Engineer: How does the starting antibody Fv sit on this metal-dependent phosphohydrolase from Actinomycetes?
Target: MTIPTPIRTDLTQRWNEPHRKHHNQRHLDEVLAALETLRGAGLEFAERPVVLAAWFHDAIYDPAGSDNEGDSAELARSLLAEDPDRDEVARLVEMTRDHRPADDDANGIALADADFSVLGADPARYDEYAAGVRAEYRHVPDLIFRSTRRGILAEFLTRDHLYASAQAQRLWEEQARANLRREVRSLVRPAG
Starting design: VH: QVQLQQWGAGLLKPSETLSLTCAVYGGSLDDYLWSWIRQPPGKGLEWIGEILGPIFTNYNPSLKSRVTISVDTSKNQFSLKLSSVTAADTAVYYCARAGTAGGTVYFGNWGQGTLVTVSS VL: DVVMTQSPLSLPVTPGEPASISCRSSQSLLDSRGNNELDWYLQKPGQSPQLLIYLASERASGVPDRFSGSGSGTDFTLKISRVEAEDVGVYYCMQTFHDPFTFGQGTKVEIK

In silico complex, binder last:
């Protein structure tokens, strides 16, 4: 696995920006570790473009921004201008906008499932993740945040599967659904 | 003060669909978690499932294949359907409003209960 | 499913005397924030259940202070410091940390 040193230095600075509470170095490290776990479980994907895409997928992260995924993909095109993996990396970063890879998109499946690995974490780690998300959005009034977040999580729960690969489903699906339900309940209006 | 009133058919034959409705008075359906809970005669309580708005539902796995909980926001009502009933589904059915505090779910408001009997 | 085991299942009491009900969970109910996700309910004869205690120890609105809850992890207790005639009925614990939510089998409290 080879990430050019100037690119790794630039991305490392971005992943460590002070406003990041969930979308930070820890998240990147967890996605990279999840890719190794999926490979060890038998998931096939092209390592270099997927690992590069993991490094780029939240490289631009502004909670007030409108298209972090598109901006991150454009950063990847710029920094990888001469790289043979440029277009695949940018495509994979764009795919993280909705986490709906095509059934035959092995690289997209691997990245999407790894990106969602935190959802299937034990409850303590999930709750840290959720607190981090709230902290990144501290500028949003509580009522609006709770309503918006509930809607996003409820939509995830309507999907037949949170993860596209059989490997990720076996590893994380059940715990992820339990975590999402627990967070949704915590975001409802208190009943007197 | 929030009050829950429930109704539906009390006598069913095997294979029919149980259908109960719960009306909410003195408060809004919106932004609260609503549940159905049942109690077979002379026995303890069993949680059936919950709904928040039109798309968040979560059902007891033992019943999931047969249960549907729905809301009708225009009437401020929510409902339970349980398909393919058997005598084992004979119970008093309760609707309830759930709240949350510190991660726990608690049922502070309950309907009056509806006995549903499934003939053998 | 998490099994909730109550003890005793039948509790005859004398008015004015204390009463104690135990609830044991087959798995810990202590969440990552330090909260125990356990409720207590009373079902009086012919009535719907009513909430007494949530978060293992927090009294619901309108519940007399003679009711108190305690415990952590897997072992929980409901105490009634001085039983009154209106306290008769079946007491249930319920856990909400694990899916699906599950109740104990109930403890019937009667005046002796």
């Amino acid at each position: 696995m080879t990430i050019p040193t100037p690119i790794r230095t630039d991305l490392t600075q971005r992943w460590n920006e002070p406003h990041r509470k969930h979308h930070n170095q820890r998240h990147l490290d967890e996605v990279l570790a999840a890719l190794e776990t999926l490979r060890g479980a038998g998931l096939e994907f092209a390592e270099r473009p997927v690992v590069l895409a993991a490094w780029f997928h939240d490289a631009i992260y502004d909670p007030a921004g409108s298209d972090n995924e598109g901006d991150s993909a454009e950063l990847a095109r710029s920094l990888l201008a001469e790289d043979p993996d440029r277009d695949e990396v940018a495509r994979l970063v764009e795919m993280t906008r909705d986490h709906r890879p095509a059934d035959d998109d092995a690289n997209g499946i691997a990245l999407a499932d790894a990106d969602f690995s935190v959802l299937g974490a034990d409850p303590a780690r999930y709750d840290e993740y959720a607190a981090g998300v709230r902290a990144e959005y501290r500028h949003v009034p509580d009522l609006i945040f709770r309503s918006t977040r509930r809607g996003i999580l409820a939509e995830f729960l309507t999907r037949d599967h949170l993860y596209a690969s059989a490997q990720a489903q076996r590893l994380w699906e059940e715990q992820a659904r339990a975590n999402l339900r627990r967070e949704v309940r915590s975001l409802v209006r208190p009943a007197g | 003060q929030v009050q829950l009133q429930q109704w539906g058919a009390g006598l069913l034959k095997p294979s029919e669909t149980l259908s109960l409705t719960c009306a909410v008075y003195g408060g809004s359906l919106d932004d609260y978690l609503w549940s159905w809970i049942r109690q077979p005669p002379g026995k303890g309580l069993e949680w059936i499932g919950e709904i928040l708005g039109p798309i968040f539902t979560n059902y007891n796995p033992s019943l999931k294949s047969r249960v549907t909980i729905s809301v009708d926001t225009s009437k401020n009502q929510f409902s339970l359907k349980l398909s393919s009933v058997t005598a084992a589904d004979t119970a008093v059915y309760y609707c309830a409003r759930a709240g949350t505090a510190g991660g726990t779910v608690y049922f502070g408001n309950w309907g009056q209960g509806t006995l549903v009997t499934v003939s053998s | 499913d998490v099994v909730m085991t109550q003890s005793p299942l039948s509790l005859p009491v004398t008015p004015g005397e204390p009463a104690s009900i135990s609830c044991r969970s087959s798995q810990s109910l202590l969440d990552s924030r330090g909260n125990n996700e356990l409720d207590w309910y009373l079902q009086k004869p012919g009535q719907s259940p009513q909430l007494l205690i949530y978060l293992a120890s927090e009294r619901a609105s309108g519940v007399p202070d003679r009711f108190s809850g305690s415990g952590s992890g897997t072992d929980f207790t409901l105490k009634i410091s001085r039983v009154e005639a209106e306290d008769v009925g079946v007491y249930y614990c319920m856990q909400t940390f694990h899916d699906p939510f599950t109740f104990g089998q109930g403890t019937k409290v009667e005046i002796k």

Analyst: It covers a patch of helices and the C-terminal tail. Numbering is sequential along each chain, and residues not marked heavy or light are the target's. Heavy Glu50 and light Asp99 pair with Arg185, heavy Asp31 pairs with Arg150, and heavy Phe56 lies against Leu157, Arg181 and Val184. All structures and binding changes here are computed predictions, not observations.

Engineer: The first mutant has heavy Tyr32His, light Ser32Leu and light Phe97Leu. The tyrosine touches Arg189 and Ala191, the serine hydrogen-bonds to Asp127, and the phenylalanine grazes Arg182. Should it bind worse than the start?

Analyst: Yes, it's predicted to. Heavy His32 keeps only Ala191, light Leu32 cannot make the hydrogen bond, and light Leu97 has no lasting contact. Any of these losses could matter.

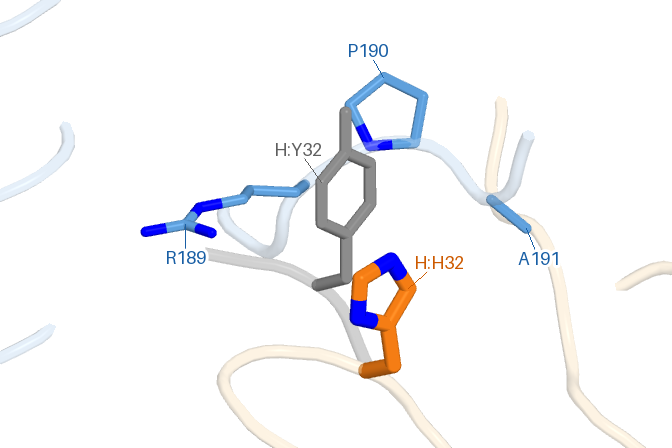
Heavy Tyr32His near Arg189 and Ala191, with old side chains gray, new ones orange and target residues blue. These views use one predicted model apiece and draw its polar contacts as dashes; the text follows the consensus of the predictions, so the two can differ.

Engineer: Heavy Asp31 pairs with Arg150 and bonds backbone to backbone with Arg189. Is heavy Asp31Gly an improvement or a liability?

Analyst: Neither; it's predicted to be neutral, so the start remains the current lead. The salt bridge goes but the backbone bond survives, suggesting this side chain is dispensable.

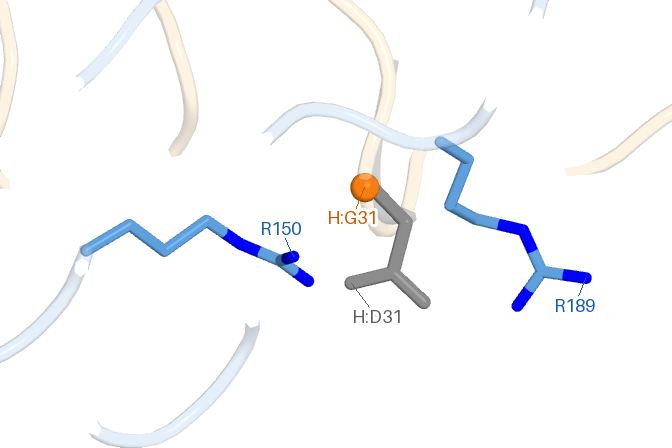
Heavy Asp31Gly beside Arg150 and Arg189.

Engineer: Do heavy Gly53Asp, heavy Ile55Arg and light Asp99Glu hurt? The glycine has no stable contact, the isoleucine touches Ala154, and the aspartate bridges Arg181 and Arg185.

Analyst: No, they help predicted binding, and this becomes the current lead. Heavy Asp53 pairs with Arg150, heavy Arg55 spans Ala154 and Thr158, and light Glu99 keeps both bridges while reaching Ala178. Added charge pairing and reach may explain it, though the credit can't be divided.

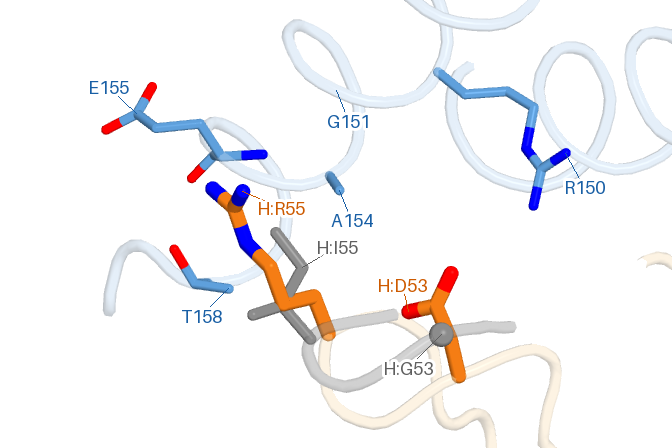
Heavy Ile55Arg and Gly53Asp near Arg150, Ala154 and Thr158.

Engineer: Take heavy Leu52Met, heavy Gly102Ile and light Glu99Arg. The leucine touches Val188, the glycine has no steady partner, and the glutamate holds Arg181 and Arg185. Should this bind worse than the current lead?

Analyst: Yes, far worse in the prediction. The antibody shifts pose, with light Arg99 by Arg39 and Gly40, and heavy Met52 by Gln167 and Arg170. Repulsion from the original arginine pair is a likely contributor.

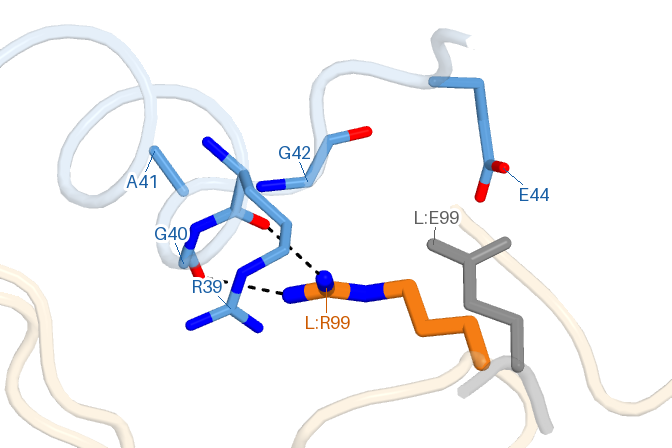
Light Glu99Arg near Arg39, Gly40 and Gly42, with the old binder overlaid on the new pose.

Engineer: Heavy Asn58 hydrogen-bonds to Arg181. Does heavy Asn58Asp improve binding, or is it a liability?

Analyst: Predicted binding barely moves, so it isn't kept. The aspartate bridges Arg181 and Arg185, but light Glu99 already pairs with both, perhaps leaving little to gain.

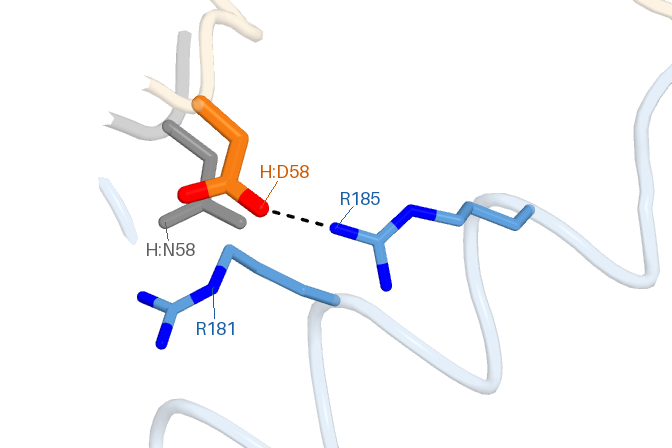
Heavy Asn58Asp beside Arg181 and Arg185.

Engineer: Do heavy Glu50Tyr, heavy Arg55Ile and light Glu99Trp hurt? Both glutamates pair with Arg185, and the arginine lies on Ala154 and Thr158.

Analyst: Yes, predicted binding falls sharply, and no reliable pose emerges. Heavy Ile55 works in the starting design, so I suspect the replacement of both acids with bulky rings.

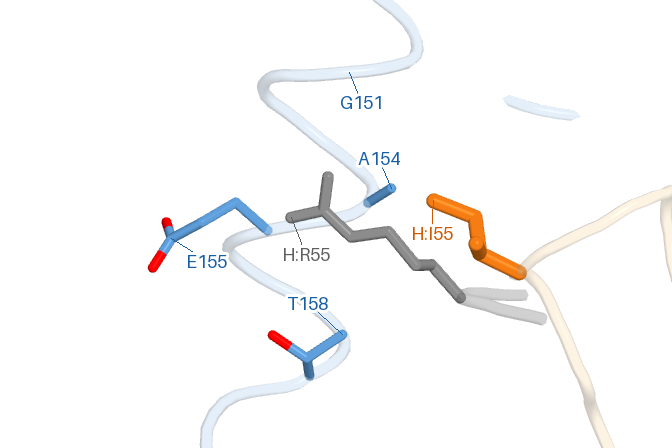
Heavy Arg55Ile near Ala154 and Thr158, with the mutant overlaid on the earlier pose.

Engineer: Heavy Thr100 now only brushes Arg185, Val188, Arg189 and Ala191. Should heavy Thr100Glu bind worse than the current lead?

Analyst: No, it should bind better, and it becomes the current lead. The glutamate reaches Arg146, rests against Ser186 and Val188, and makes backbone bonds with Arg189 and Ala191. This single mutation probably helps by engaging an unpaired arginine and securing the tail.

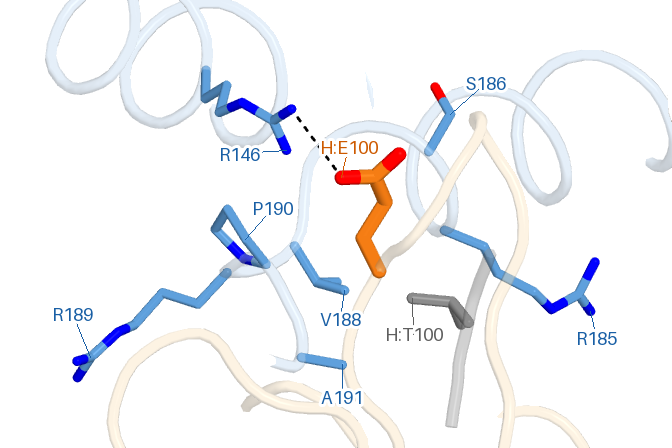
Heavy Thr100Glu among Arg146, Ser186, Val188 and Arg189.

Engineer: Consider heavy Asp31Gly, Phe56Tyr and Gly99Val with light Ser32Thr. The aspartate holds Arg150 and Arg189, the phenylalanine covers Leu157, Arg181 and Val184, the glycine skims the tail, and the serine bonds to Asp127. Improvement or liability?

Analyst: A predicted improvement, making this the current lead. Heavy Tyr56 and light Thr32 preserve their predecessors' contacts, heavy Val99 meets Ala191, and heavy Asp30 gains a backbone hydrogen bond to Arg189. Heavy Gly31 again gives up Arg150. A snugger fit along the tail may help, but no mutation's share is isolated.

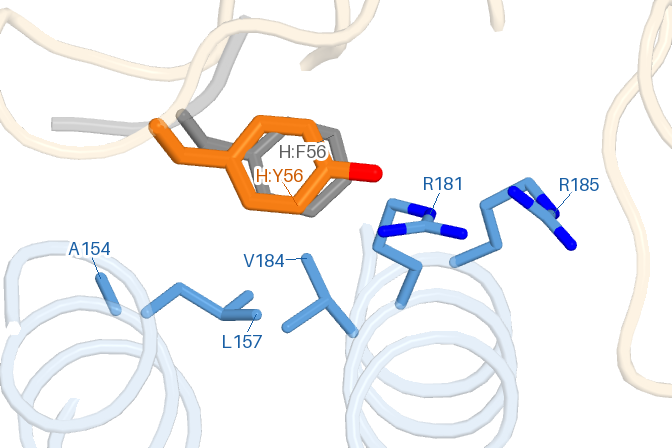
Heavy Phe56Tyr against Leu157, Arg181 and Val184.

Engineer: Do heavy Tyr32Glu, Leu33Glu and Tyr56Leu hurt? The old residues touch, in turn, Arg189; Arg185 and Val188; and Leu157, Arg181 and Val184.

Analyst: Yes, badly, by prediction. Heavy Glu33 gains a bridge to Arg185, but heavy Glu32 loses contact, heavy Leu56 leaves Arg181 and Val184, and heavy positions 30 and 31 release Arg189. Extra charge apparently can't replace that fit.

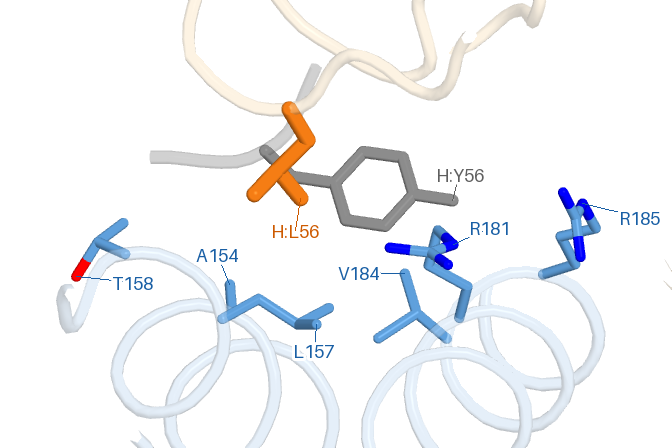
Heavy Tyr56Leu near Ala154, Leu157, Arg181 and Val184.

Engineer: Heavy Asp30 bonds to Arg189, heavy Asn58 touches Arg181, and heavy Tyr106 grazes Ala191. Should heavy Asp30Asn, Asn58Leu and Tyr106Phe bind worse than the current lead?

Analyst: No, about the same is expected, and the current lead stays. The first two contacts persist, and heavy Phe106 settles against Ala191. Heavy position 58 seems tolerant, having accepted both aspartate and leucine.

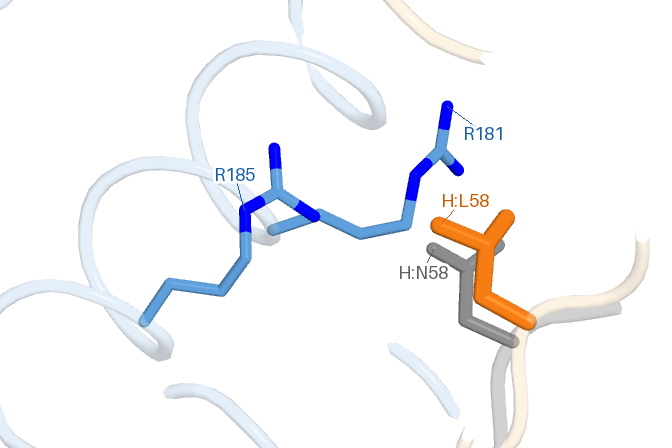
Heavy Asn58Leu beside Arg181 and Arg185.

Engineer: Are heavy Gly31Trp, heavy Tyr32Lys and light Thr32Lys an improvement or a liability? The heavy pair holds Arg189, and the threonine contacts Ala124 and Asp127.

Analyst: A severe predicted liability, with no trustworthy pose to inspect. Tryptophan may crowd the tail, while lysine at heavy position 32 could repel Arg189.

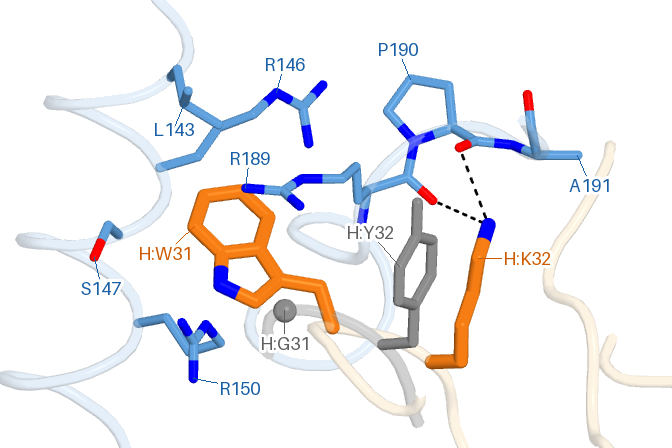
Heavy Gly31Trp and Tyr32Lys near Arg146, Arg150 and Arg189.

Engineer: Do heavy Tyr56Met, heavy Gly103Ala and light Thr32Tyr hurt? The tyrosine covers Leu157, Arg181 and Val184, the glycine skims Arg185 and Ser186, and the threonine bonds to Asp127.

Analyst: Yes, predicted binding weakens. Heavy Met56 loses Arg181, heavy Ala103 remains peripheral, and light Tyr32 gains Pro123 but drops the hydrogen bond. A flat ring may support Arg181 better than a flexible chain does.

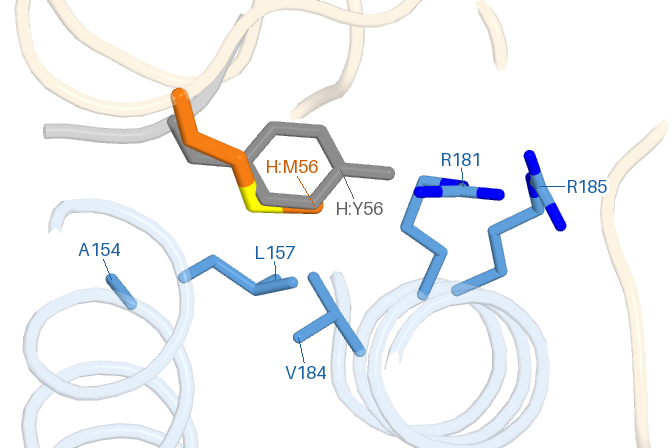
Heavy Tyr56Met near Leu157, Arg181 and Val184.

Engineer: Take heavy Tyr32Leu and Leu33Ile with light Thr32Gly and Arg33Phe. The heavy pair touches Arg189, Arg185 and Val188, the threonine bonds to Asp127, and the arginine grazes Ser186. Should this bind worse?

Analyst: Yes, far worse than the current lead, by prediction. The heavy pair keeps its partners, light Gly32 makes a backbone hydrogen bond to Asp127, and light Phe33 touches Asp127 and Ala131. However, light Asp31 now lies near Asp127, and heavy Arg55 loses Ala154 and Thr158. Repulsion and lost packing may both contribute.

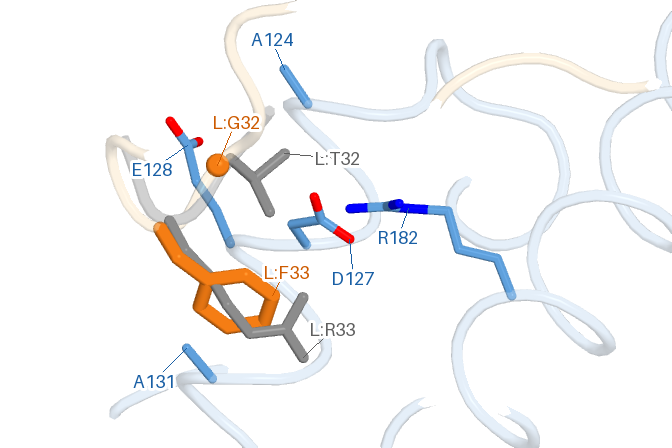
Light Thr32Gly and Arg33Phe near Asp127 and Ala131, with the old binder overlaid on the new pose.

Engineer: What about heavy Gly31Asp, Arg55Leu and Glu100Lys with light Thr32Pro? The old residues contact Arg189, Ala154 and Thr158, Arg146 and the tail, and Ala124 and Asp127, respectively. Improvement or liability?

Analyst: A predicted liability. Heavy Asp31 regains Arg150, but heavy Leu55 loses Ala154, light Pro32 lacks the hydrogen bond, and heavy Lys100 keeps the tail without bridging Arg146. That charge reversal plausibly contributes.

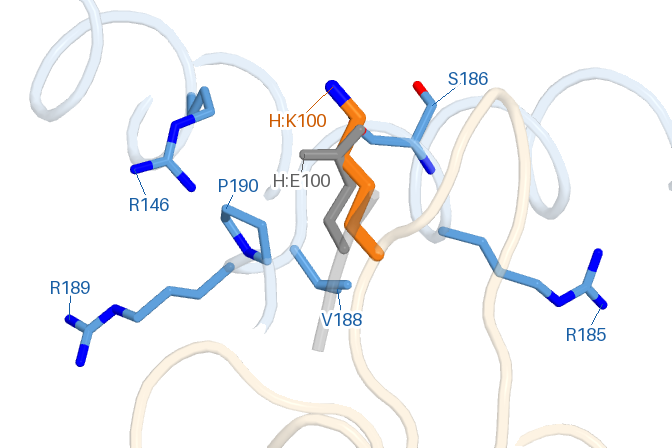
Heavy Glu100Lys near Arg146, Val188 and Pro190.

Engineer: Do heavy Tyr56Leu, Glu100Phe and Val105Tyr hurt? The tyrosine covers Leu157, Arg181 and Val184, the glutamate holds Arg146 and the tail, and the valine touches Arg185 and Val188.

Analyst: Yes, the predicted loss is large. Heavy Leu56 keeps only Leu157, heavy Phe100 gives up Arg146 and Arg189, and heavy Tyr105 loses Val188. Several anchors seem to loosen together.

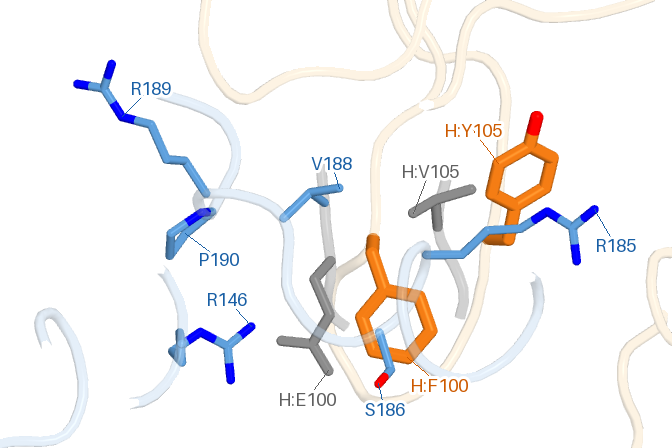
Heavy Glu100Phe and Val105Tyr near Arg146, Arg185 and Val188.

Engineer: Consider heavy Tyr32Ile, Ala98Gly and Val99Ile with light Glu99Asp. The heavy residues touch Arg189, Val188 (faintly) and Ala191, and the glutamate bridges Arg181 and Arg185. Should it bind worse than the current lead?

Analyst: Yes, it's expected to be much weaker. The heavy replacements keep their partners, while the shorter light Asp99 reaches only Arg185. Aspartate bridges both arginines in the starting design, though, so these contacts don't fully explain the drop.

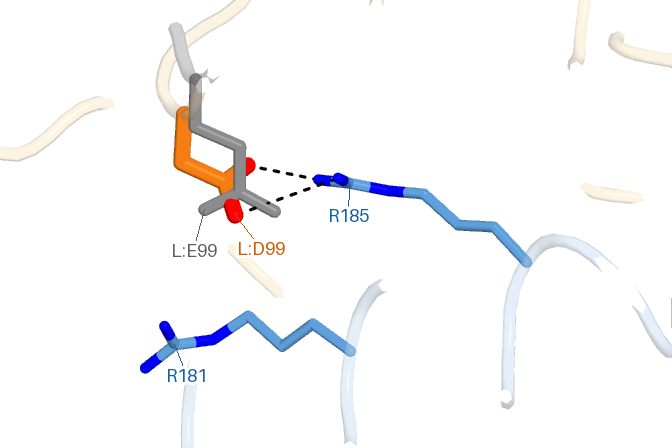
Light Glu99Asp beside Arg181 and Arg185.

Engineer: Are heavy Leu52Ile with light Thr32Met, Arg33His and Glu99Lys an improvement or a liability? The old residues contact Arg150, Ala124 and Asp127, Ser186 (faintly), and Arg181 and Arg185, respectively.

Analyst: A major predicted liability, with no dependable pose. I suspect light Lys99 facing two arginines, although the other mutations may share the blame.

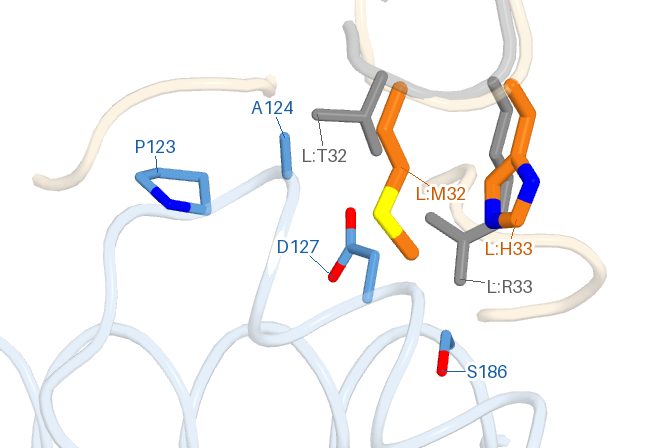
Light Thr32Met and Arg33His near Ala124, Asp127 and Ser186, with the mutant overlaid on the earlier pose.

Engineer: Which design comes out best?

Analyst: The current lead, with heavy Asp31Gly, Gly53Asp, Ile55Arg, Phe56Tyr, Gly99Val and Thr100Glu, plus light Ser32Thr and Asp99Glu. It's predicted to bind far better than the start, with a confidently modelled interface.
Final design: VH: QVQLQQWGAGLLKPSETLSLTCAVYGGSLDGYLWSWIRQPPGKGLEWIGEILDPRYTNYNPSLKSRVTISVDTSKNQFSLKLSSVTAADTAVYYCARAVEAGGTVYFGNWGQGTLVTVSS VL: DVVMTQSPLSLPVTPGEPASISCRSSQSLLDTRGNNELDWYLQKPGQSPQLLIYLASERASGVPDRFSGSGSGTDFTLKISRVEAEDVGVYYCMQTFHEPFTFGQGTKVEIK

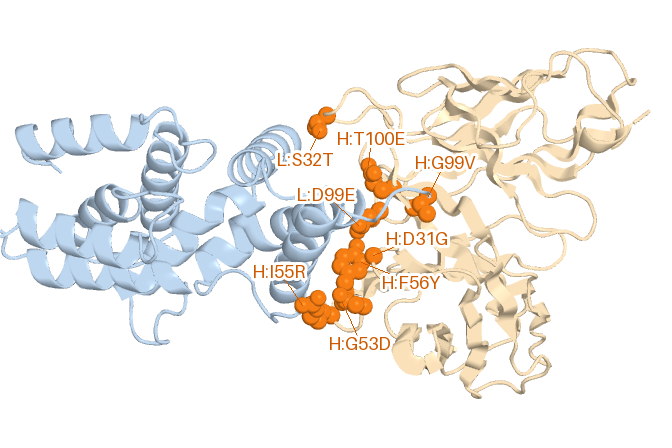
The final complex, with the target pale blue, the binder pale orange and side chains that differ from the start as orange spheres.

Engineer: So what does this target want from a binder?

Analyst: The predictions favor well-placed acids: heavy Glu100 for Arg146, heavy Glu50 for Arg185, and light Glu99 for Arg181 and Arg185. Further acids near that pair bring no evident gain. They also favor an aromatic ring at heavy 56 over Leu157, Arg181 and Val184, and a small hydroxyl side chain at light 32 for Asp127. Along the tail, keep the backbone bonds to Arg189 from heavy 30, 31 and 100, tyrosine at heavy 32, and compact hydrophobic residues at heavy 33 and 105 against Arg185 and Val188.

Avoid positive charges or bulky rings in place of the key acids, and avoid losing the rings at heavy 32 and 56. Those warnings come from combined mutations, so the clearest single lesson is the predicted gain from glutamate at heavy 100.